# Fitting a minibinder to a methyltransferase surface

The surface we are looking at, on the methylated-DNA--protein-cysteine methyltransferase from Tissierellia, offered a hydrophobic patch, largely on helices, bordered by lysines and an arginine. A three-helix minibinder of 64 residues covered it. Every structure and outcome here was predicted, and none was measured.

The target sequence: MKYSYNTKIGPLTIYEDNGYITEINFNKTMPDENYAENETIKNCFDEISKYLDGKLKYFTFKFKLSGTDFEKSVYNALLKIPYGEVRSYKDIAIYIKNPKAYRAVGLANNKNKLPIVVPCHRVIGANGKLIGFAGGLDIKAKLLEIEGYLKK

The starting binder: MLEFKSEESFDLFIEIDAKLAKKYEKEGGDEEDLKKAVLKEFKNESGGMDADVAEQFEEFFDEF

Every residue we meet with a number above 64 belongs to the target, and the rest belong to the binder. Binder helix 1 laid F10, F13 and I14 against the target's L107, then ran past F70 and A104 to the loop around N98. From helix 2, E31 paired with R103, while helix 3 and the tail reached L107, Y102 and I131.

A script chose the replacements. Each candidate was made from the best design so far, the baseline, and compared with it.

## D17E and A18G

We begin in helix 1, where D17E with A18G made predicted binding far weaker. D17 had formed a salt bridge with R103 and a hydrogen bond to the A104 backbone, while A18 rested on F70. The candidate could not be placed reliably. Perhaps the longer glutamate fitted poorly, or glycine gave up packing and loosened the helix.

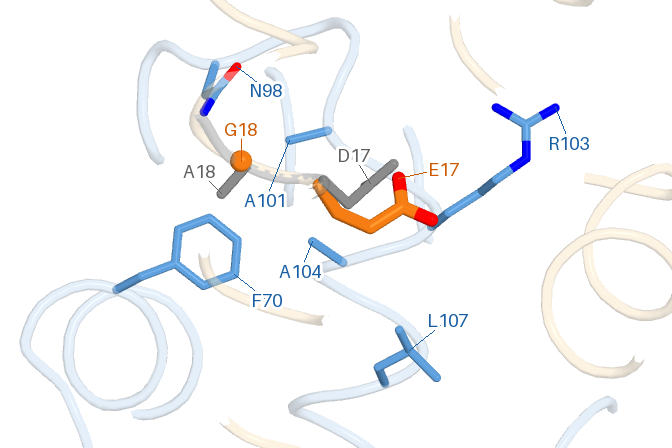
D17E and A18G near target F70, N98, R103 and A104, with old side chains gray, new ones orange and target residues blue. Throughout, dashed lines are the polar contacts of just the one model drawn; the description keeps to bonds found in a majority of the models.

## A21E and K22E

A turn farther along, A21E and K22E brought a large predicted loss. A21 had nestled against K100 and A101, and K22 against N98. No dependable binding arrangement emerged. Acids might seem suited to a lysine-rich loop, but position 21 may have lacked room for one.

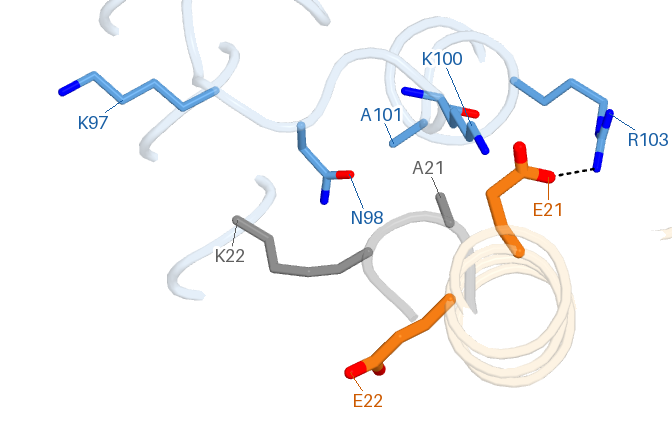
A21E and K22E beside target K97, N98, K100 and A101.

## K22R and E63Q

Combining K22R in helix 1 with E63Q in helix 3 left predicted affinity about the same. Arginine preserved the N98 contacts and added a hydrogen bond to the K97 backbone, while position 63 had no lasting partner before or after. The extra bond brought no evident benefit, and the baseline stayed.

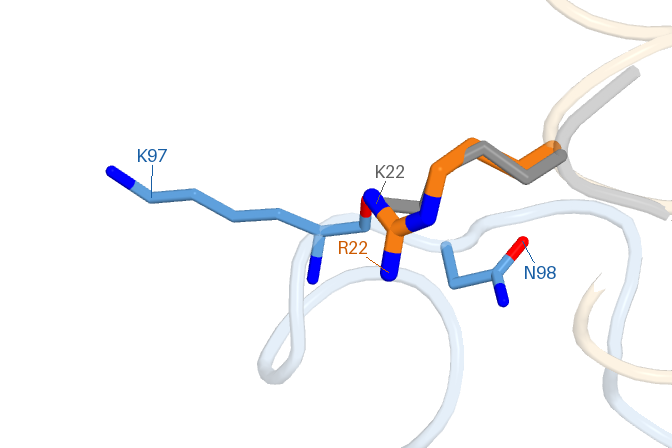
K22R with target K97 and N98.

## I14T, E25D, F60R and F64H

The calculation strongly disfavored I14T, E25D, F60R and F64H together. I14 had sat among F70, E71, L107 and K111, E25 had leaned on P99 and K100, and both phenylalanines had touched I131. Without a trustworthy pose, we can only infer that making three hydrophobic side chains more polar undermined the packing.

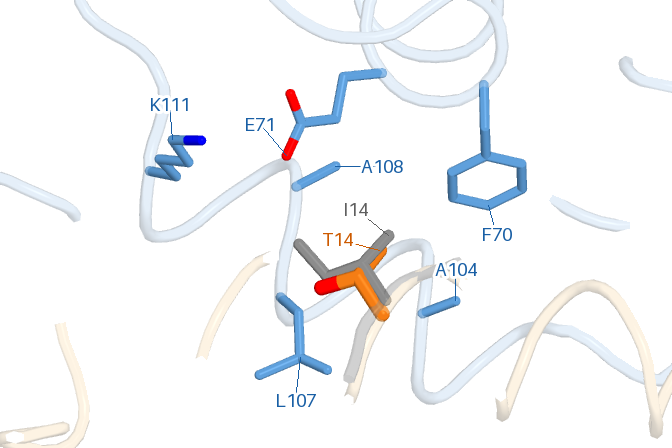
I14T among target F70, E71, L107 and K111.

## D11Y and A21Y

With two tyrosines in helix 1, D11Y and A21Y, predicted affinity was far lower. Replacing D11 removed an acid close to the like-charged E71, but also the partner in a salt bridge with K111. The binder's placement became uncertain, possibly because a ring was hard to accommodate where alanine had met the loop.

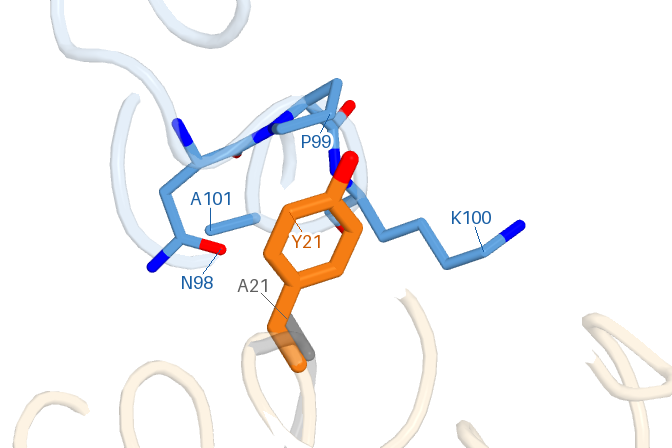
A21Y, laid onto the baseline pose, beside target N98, K100 and A101.

## M1F, E7Y, E25G and F64P

Next came M1F, E7Y, E25G and F64P, and a large predicted loss. M1 had only grazed G132, but E7 had paired with K111, and F64, in the tail, had lain against Y89, Y102 and I131. No convincing complex resulted. Losing that ring, the salt bridge or the side chain at 25 could each have contributed.

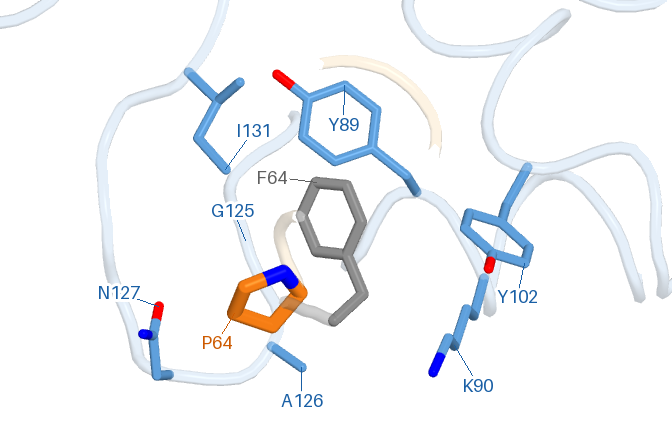
F64P, overlaid on the baseline pose, near target Y89, Y102 and I131.

## F10Y, D11S, I14M and F64Y

Predicted binding was far weaker for F10Y, D11S, I14M and F64Y. F10 and I14 had both covered L107 and K111, and the new contacts could not be established. The added hydroxyls may have been costly to bury, or flexible methionine may have fitted less well than branched isoleucine. No single replacement could be blamed.

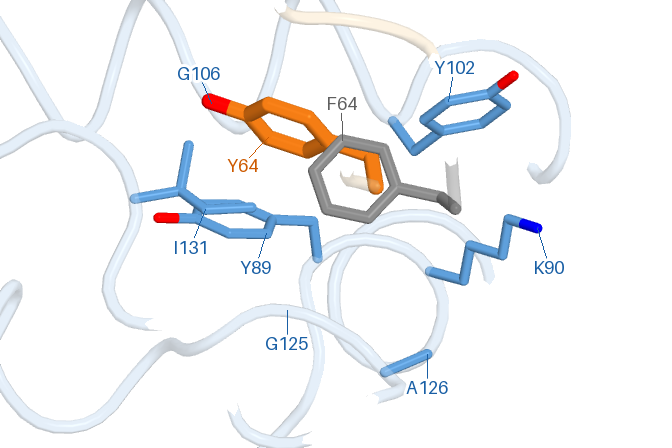
F64Y, placed on the baseline pose, with target Y89, Y102 and I131.

## E7V, I14W, E25L and F61M

The candidate carrying E7V, I14W, E25L and F61M was heavily disfavored by the calculation. F61, in helix 3, had spanned R103, G106, L107 and I131. With no reliable pose to inspect, plausible causes included losing that ring and crowding tryptophan against F70. Simply adding hydrophobic side chains was not enough.

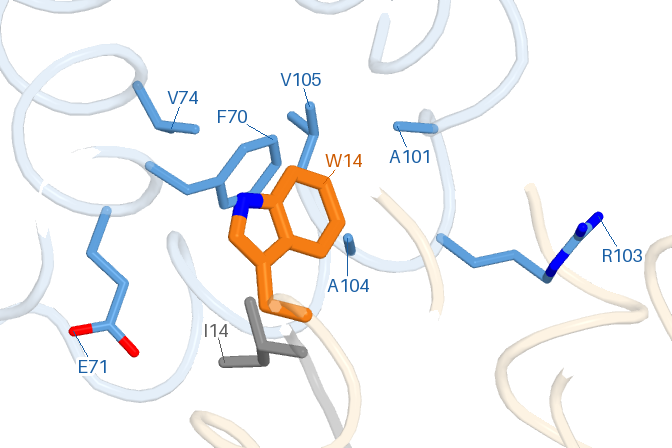
I14W, superimposed on the baseline pose, near target F70, E71 and A104.

## F10M and D17M

Two methionines in helix 1, F10M and D17M, gave a large predicted gain. M10 kept the contacts with L107 and K111. M17 gave up aspartate's salt bridge and hydrogen bond, and lay against R103 and A104. Elsewhere, M1 reached N110 and L2 reached L107, while E58 let go of R103 and F57 left L107.

Notice that the design improved while losing salt bridges. Arginine has a hydrocarbon stem, and beside A104 it may have suited a nonpolar neighbour, although the two replacements were not separated. Both entered the baseline.

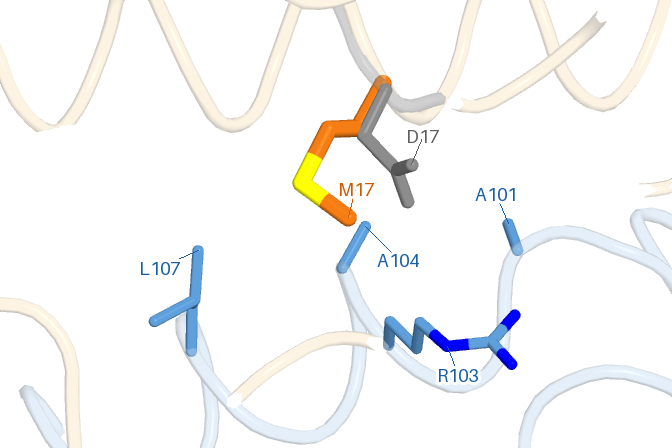
D17M with target A101, R103, A104 and L107.

## M17R and E63R

On that new baseline, M17R and E63R made predicted affinity far lower. M17 had rested on R103 and A104, whereas E63 had scarcely reached I131. The binding geometry was unresolved, but a positive charge facing R103 offered a likely explanation.

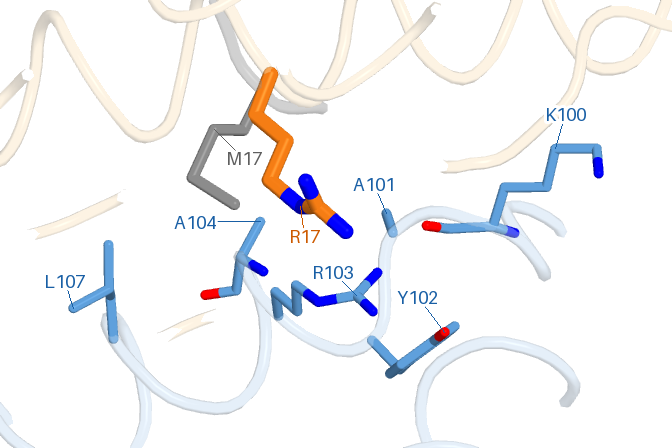
M17R, laid onto the baseline pose, near target R103, A104 and L107.

## D11S and F61W

The calculation favored D11S in helix 1 with F61W in helix 3. D11 had paired with K111 at the price of sitting near the negative E71. Neutral serine hydrogen-bonded to both, plausibly relieving repulsion. W61 retained phenylalanine's packing and backbone hydrogen bond with R103, and at L107, F4 and M17 made contact as L2 withdrew.

Either replacement could have helped, and both were carried forward. Recall that D11S had appeared in a losing group: a group's result need not describe each member.

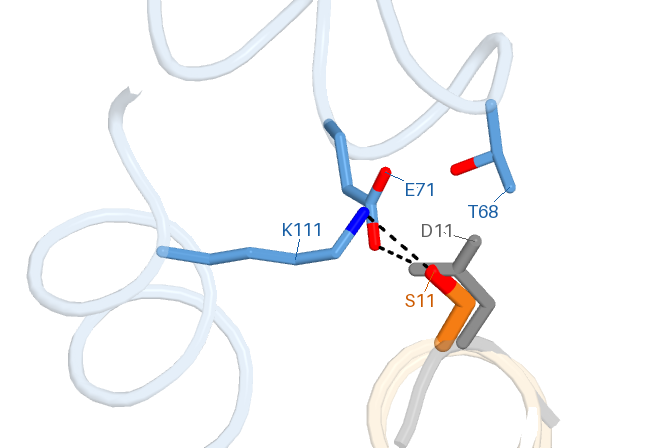
D11S beside target T68, E71 and K111.

## E7Y and I14A

E7Y and I14A, both in helix 1, produced much weaker predicted binding. E7 had by now formed a salt bridge with K113, whereas tyrosine merely brushed K111. Alanine at 14 still touched L107 but no longer reached F70 or E71, and M1 and M10 slipped off L107. Both the missing charge and the thinner packing may have mattered.

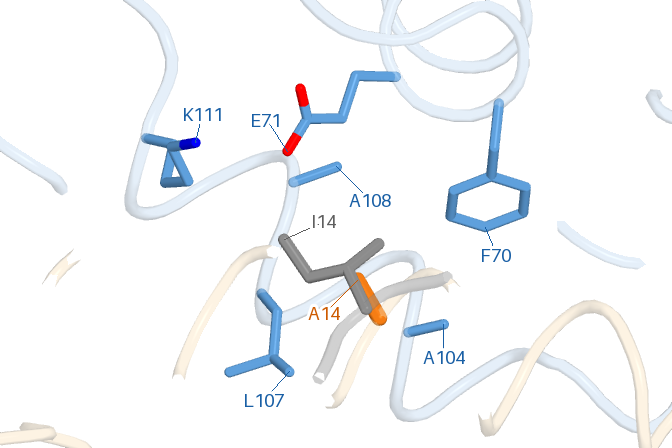
I14A among target F70, E71, L107 and K111.

## E15D, E25R, E31H and E63R

Replacing four glutamates, through E15D, E25R, E31H and E63R, led to a large predicted loss. E31 had bonded to Y102 and R103, and E25 had lain against P99 and K100. The candidate found no credible pose. Trading acids for arginines and histidine probably made a poor match for this positively charged border.

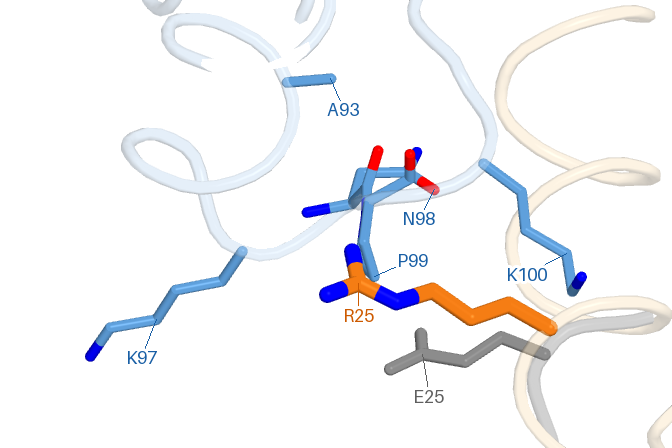
E25R, overlaid on the baseline pose, beside target K97, P99 and K100.

## A21W and K22Q

Back in helix 1, A21W with K22Q lowered predicted affinity. Tryptophan kept the K100 and A101 contacts and even hydrogen-bonded to the K100 backbone. Glutamine, however, lost lysine's hold on K97 and N98. Farther away, M17 left L107 and the salt bridge from E31 to R103 disappeared, suggesting that the binder had shifted to accommodate the ring.

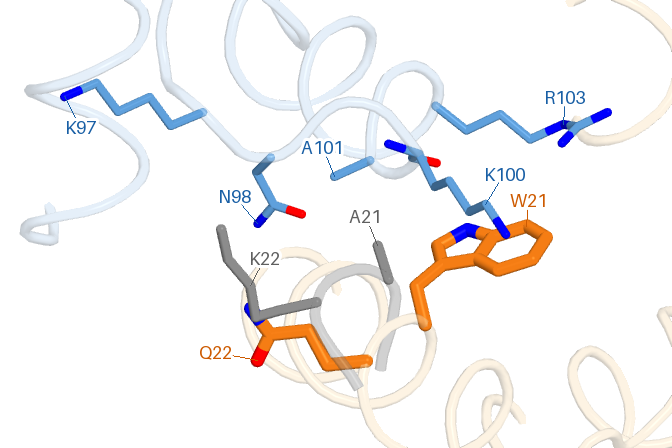
A21W and K22Q with target K97, N98, K100 and A101.

## W61R and E63Q

In helix 3, W61R and E63Q were strongly disfavored by the calculation. W61 had leaned on R103, and E63 on I131; afterward, no placement was secure. Since E63Q had been tolerated in an earlier design, suspicion fell mainly on exchanging an aromatic ring for a positive charge beside R103.

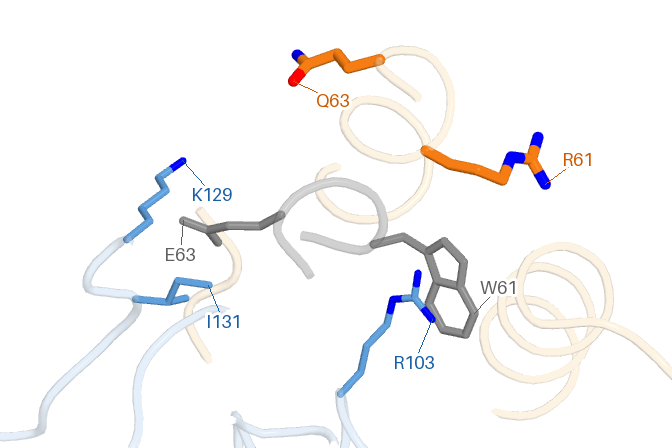
W61R and E63Q, placed on the baseline pose, near target R103, K129 and I131.

## A18I, E31W, W61Q and F64G

Predicted affinity fell steeply with A18I, E31W, W61Q and F64G. E31, W61 and F64 had all engaged R103, so this candidate changed much of that arginine's surroundings at once. Isoleucine may also have crowded F70. These remained inferences, because the modelled complex was too uncertain to read.

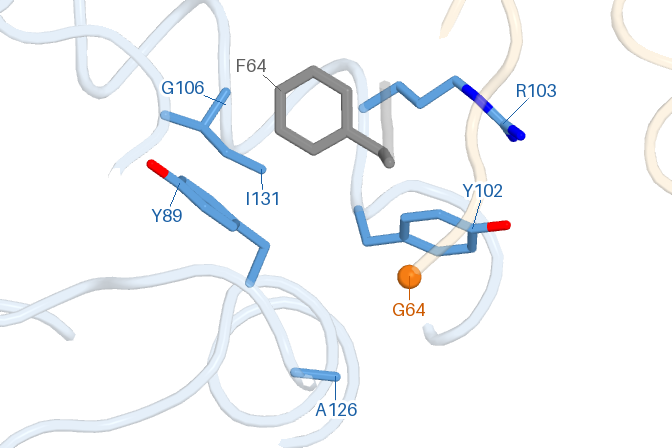
F64G, superimposed on the baseline pose, with target Y89, Y102, R103 and I131.

## M10Q and E58D

M10Q in helix 1 and E58D in helix 3 left predicted binding essentially unchanged. Glutamine stayed against K111 but lost L107, where L2 returned, perhaps compensating. Neither acid at 58 held a steady contact. Methionine at 10 thus appeared dispensable, though the baseline kept it, along with E58.

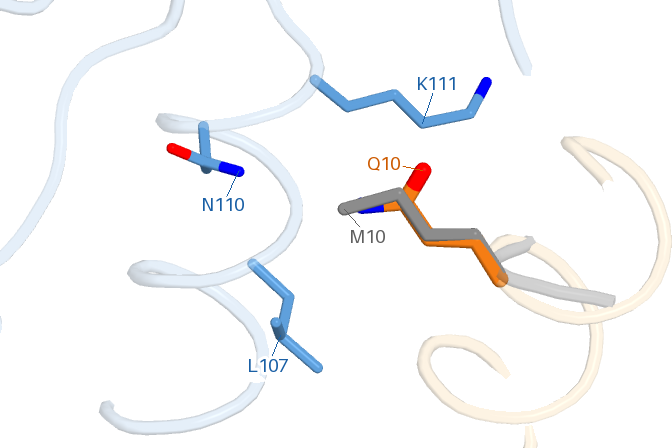
M10Q near target L107, N110 and K111.

## E7D, E31D, F57L and E63M

With E7D, E31D, F57L and E63M, spread over all three helices, predicted binding was stronger. The shorter acids kept their salt bridges, D7 with K113 and D31 with R103, while giving up contacts with K111 and Y102, respectively. Position 57 stayed off the target, and L2 regained L107. M63 met I131 as glutamate had, arguably a better match for a hydrophobic partner, but the contacts did not clearly explain the gain. All four were kept.

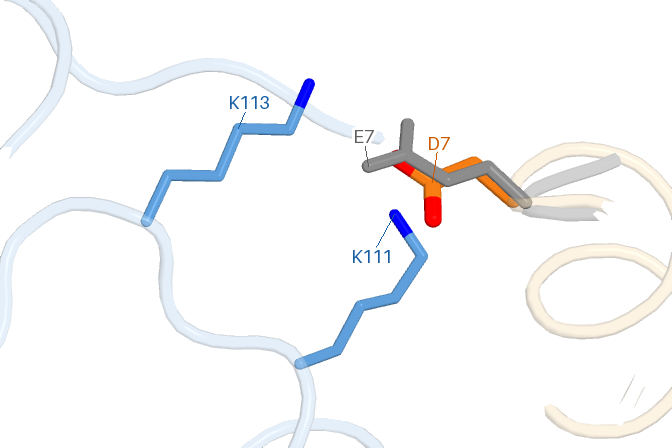
E7D beside target K111 and K113.

## E7D, F10M, D11S, D17M, E31D, F57L, F61W and E63M together

These accumulated replacements made the best design overall, with a confidently modelled interface and far stronger predicted binding than the start.

Its sequence: MLEFKSDESMSLFIEIMAKLAKKYEKEGGDDEDLKKAVLKEFKNESGGMDADVAEQLEEFWDMF

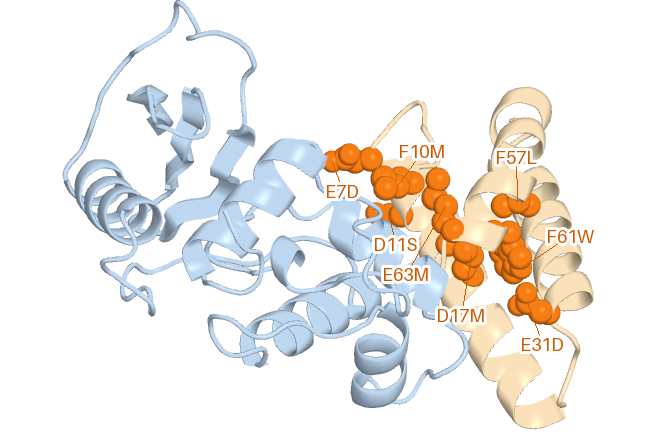
The whole final complex, with the target pale blue, the binder pale orange and side chains that differ from the start as orange spheres.

So what did this target want from a binder? Replacements always came in groups, so the preferences at single positions are inferred. The predictions favored a hydrophobic face on helix 1, with F13, I14 and M17 together covering the target's F70, A104, L107 and R103. They favored small residues at 18 and 21, and lysine or arginine at 22 beside K97 and N98. At the binder's far end, they favored aromatic rings at 60, 61 and 64 around R103, with M63 and F64 against I131.

Around that centre, the predictions favored a small, neutral hydrogen-bonding side chain at 11 between E71 and K111, acids at 7 and 31 facing K113 and R103, and glutamate retained at 25. Positions 10 and 58 allowed some latitude. The combinations to avoid, by these calculations, were those that replaced I14 or F64, enlarged A21, or brought positive charge up against R103 and K100.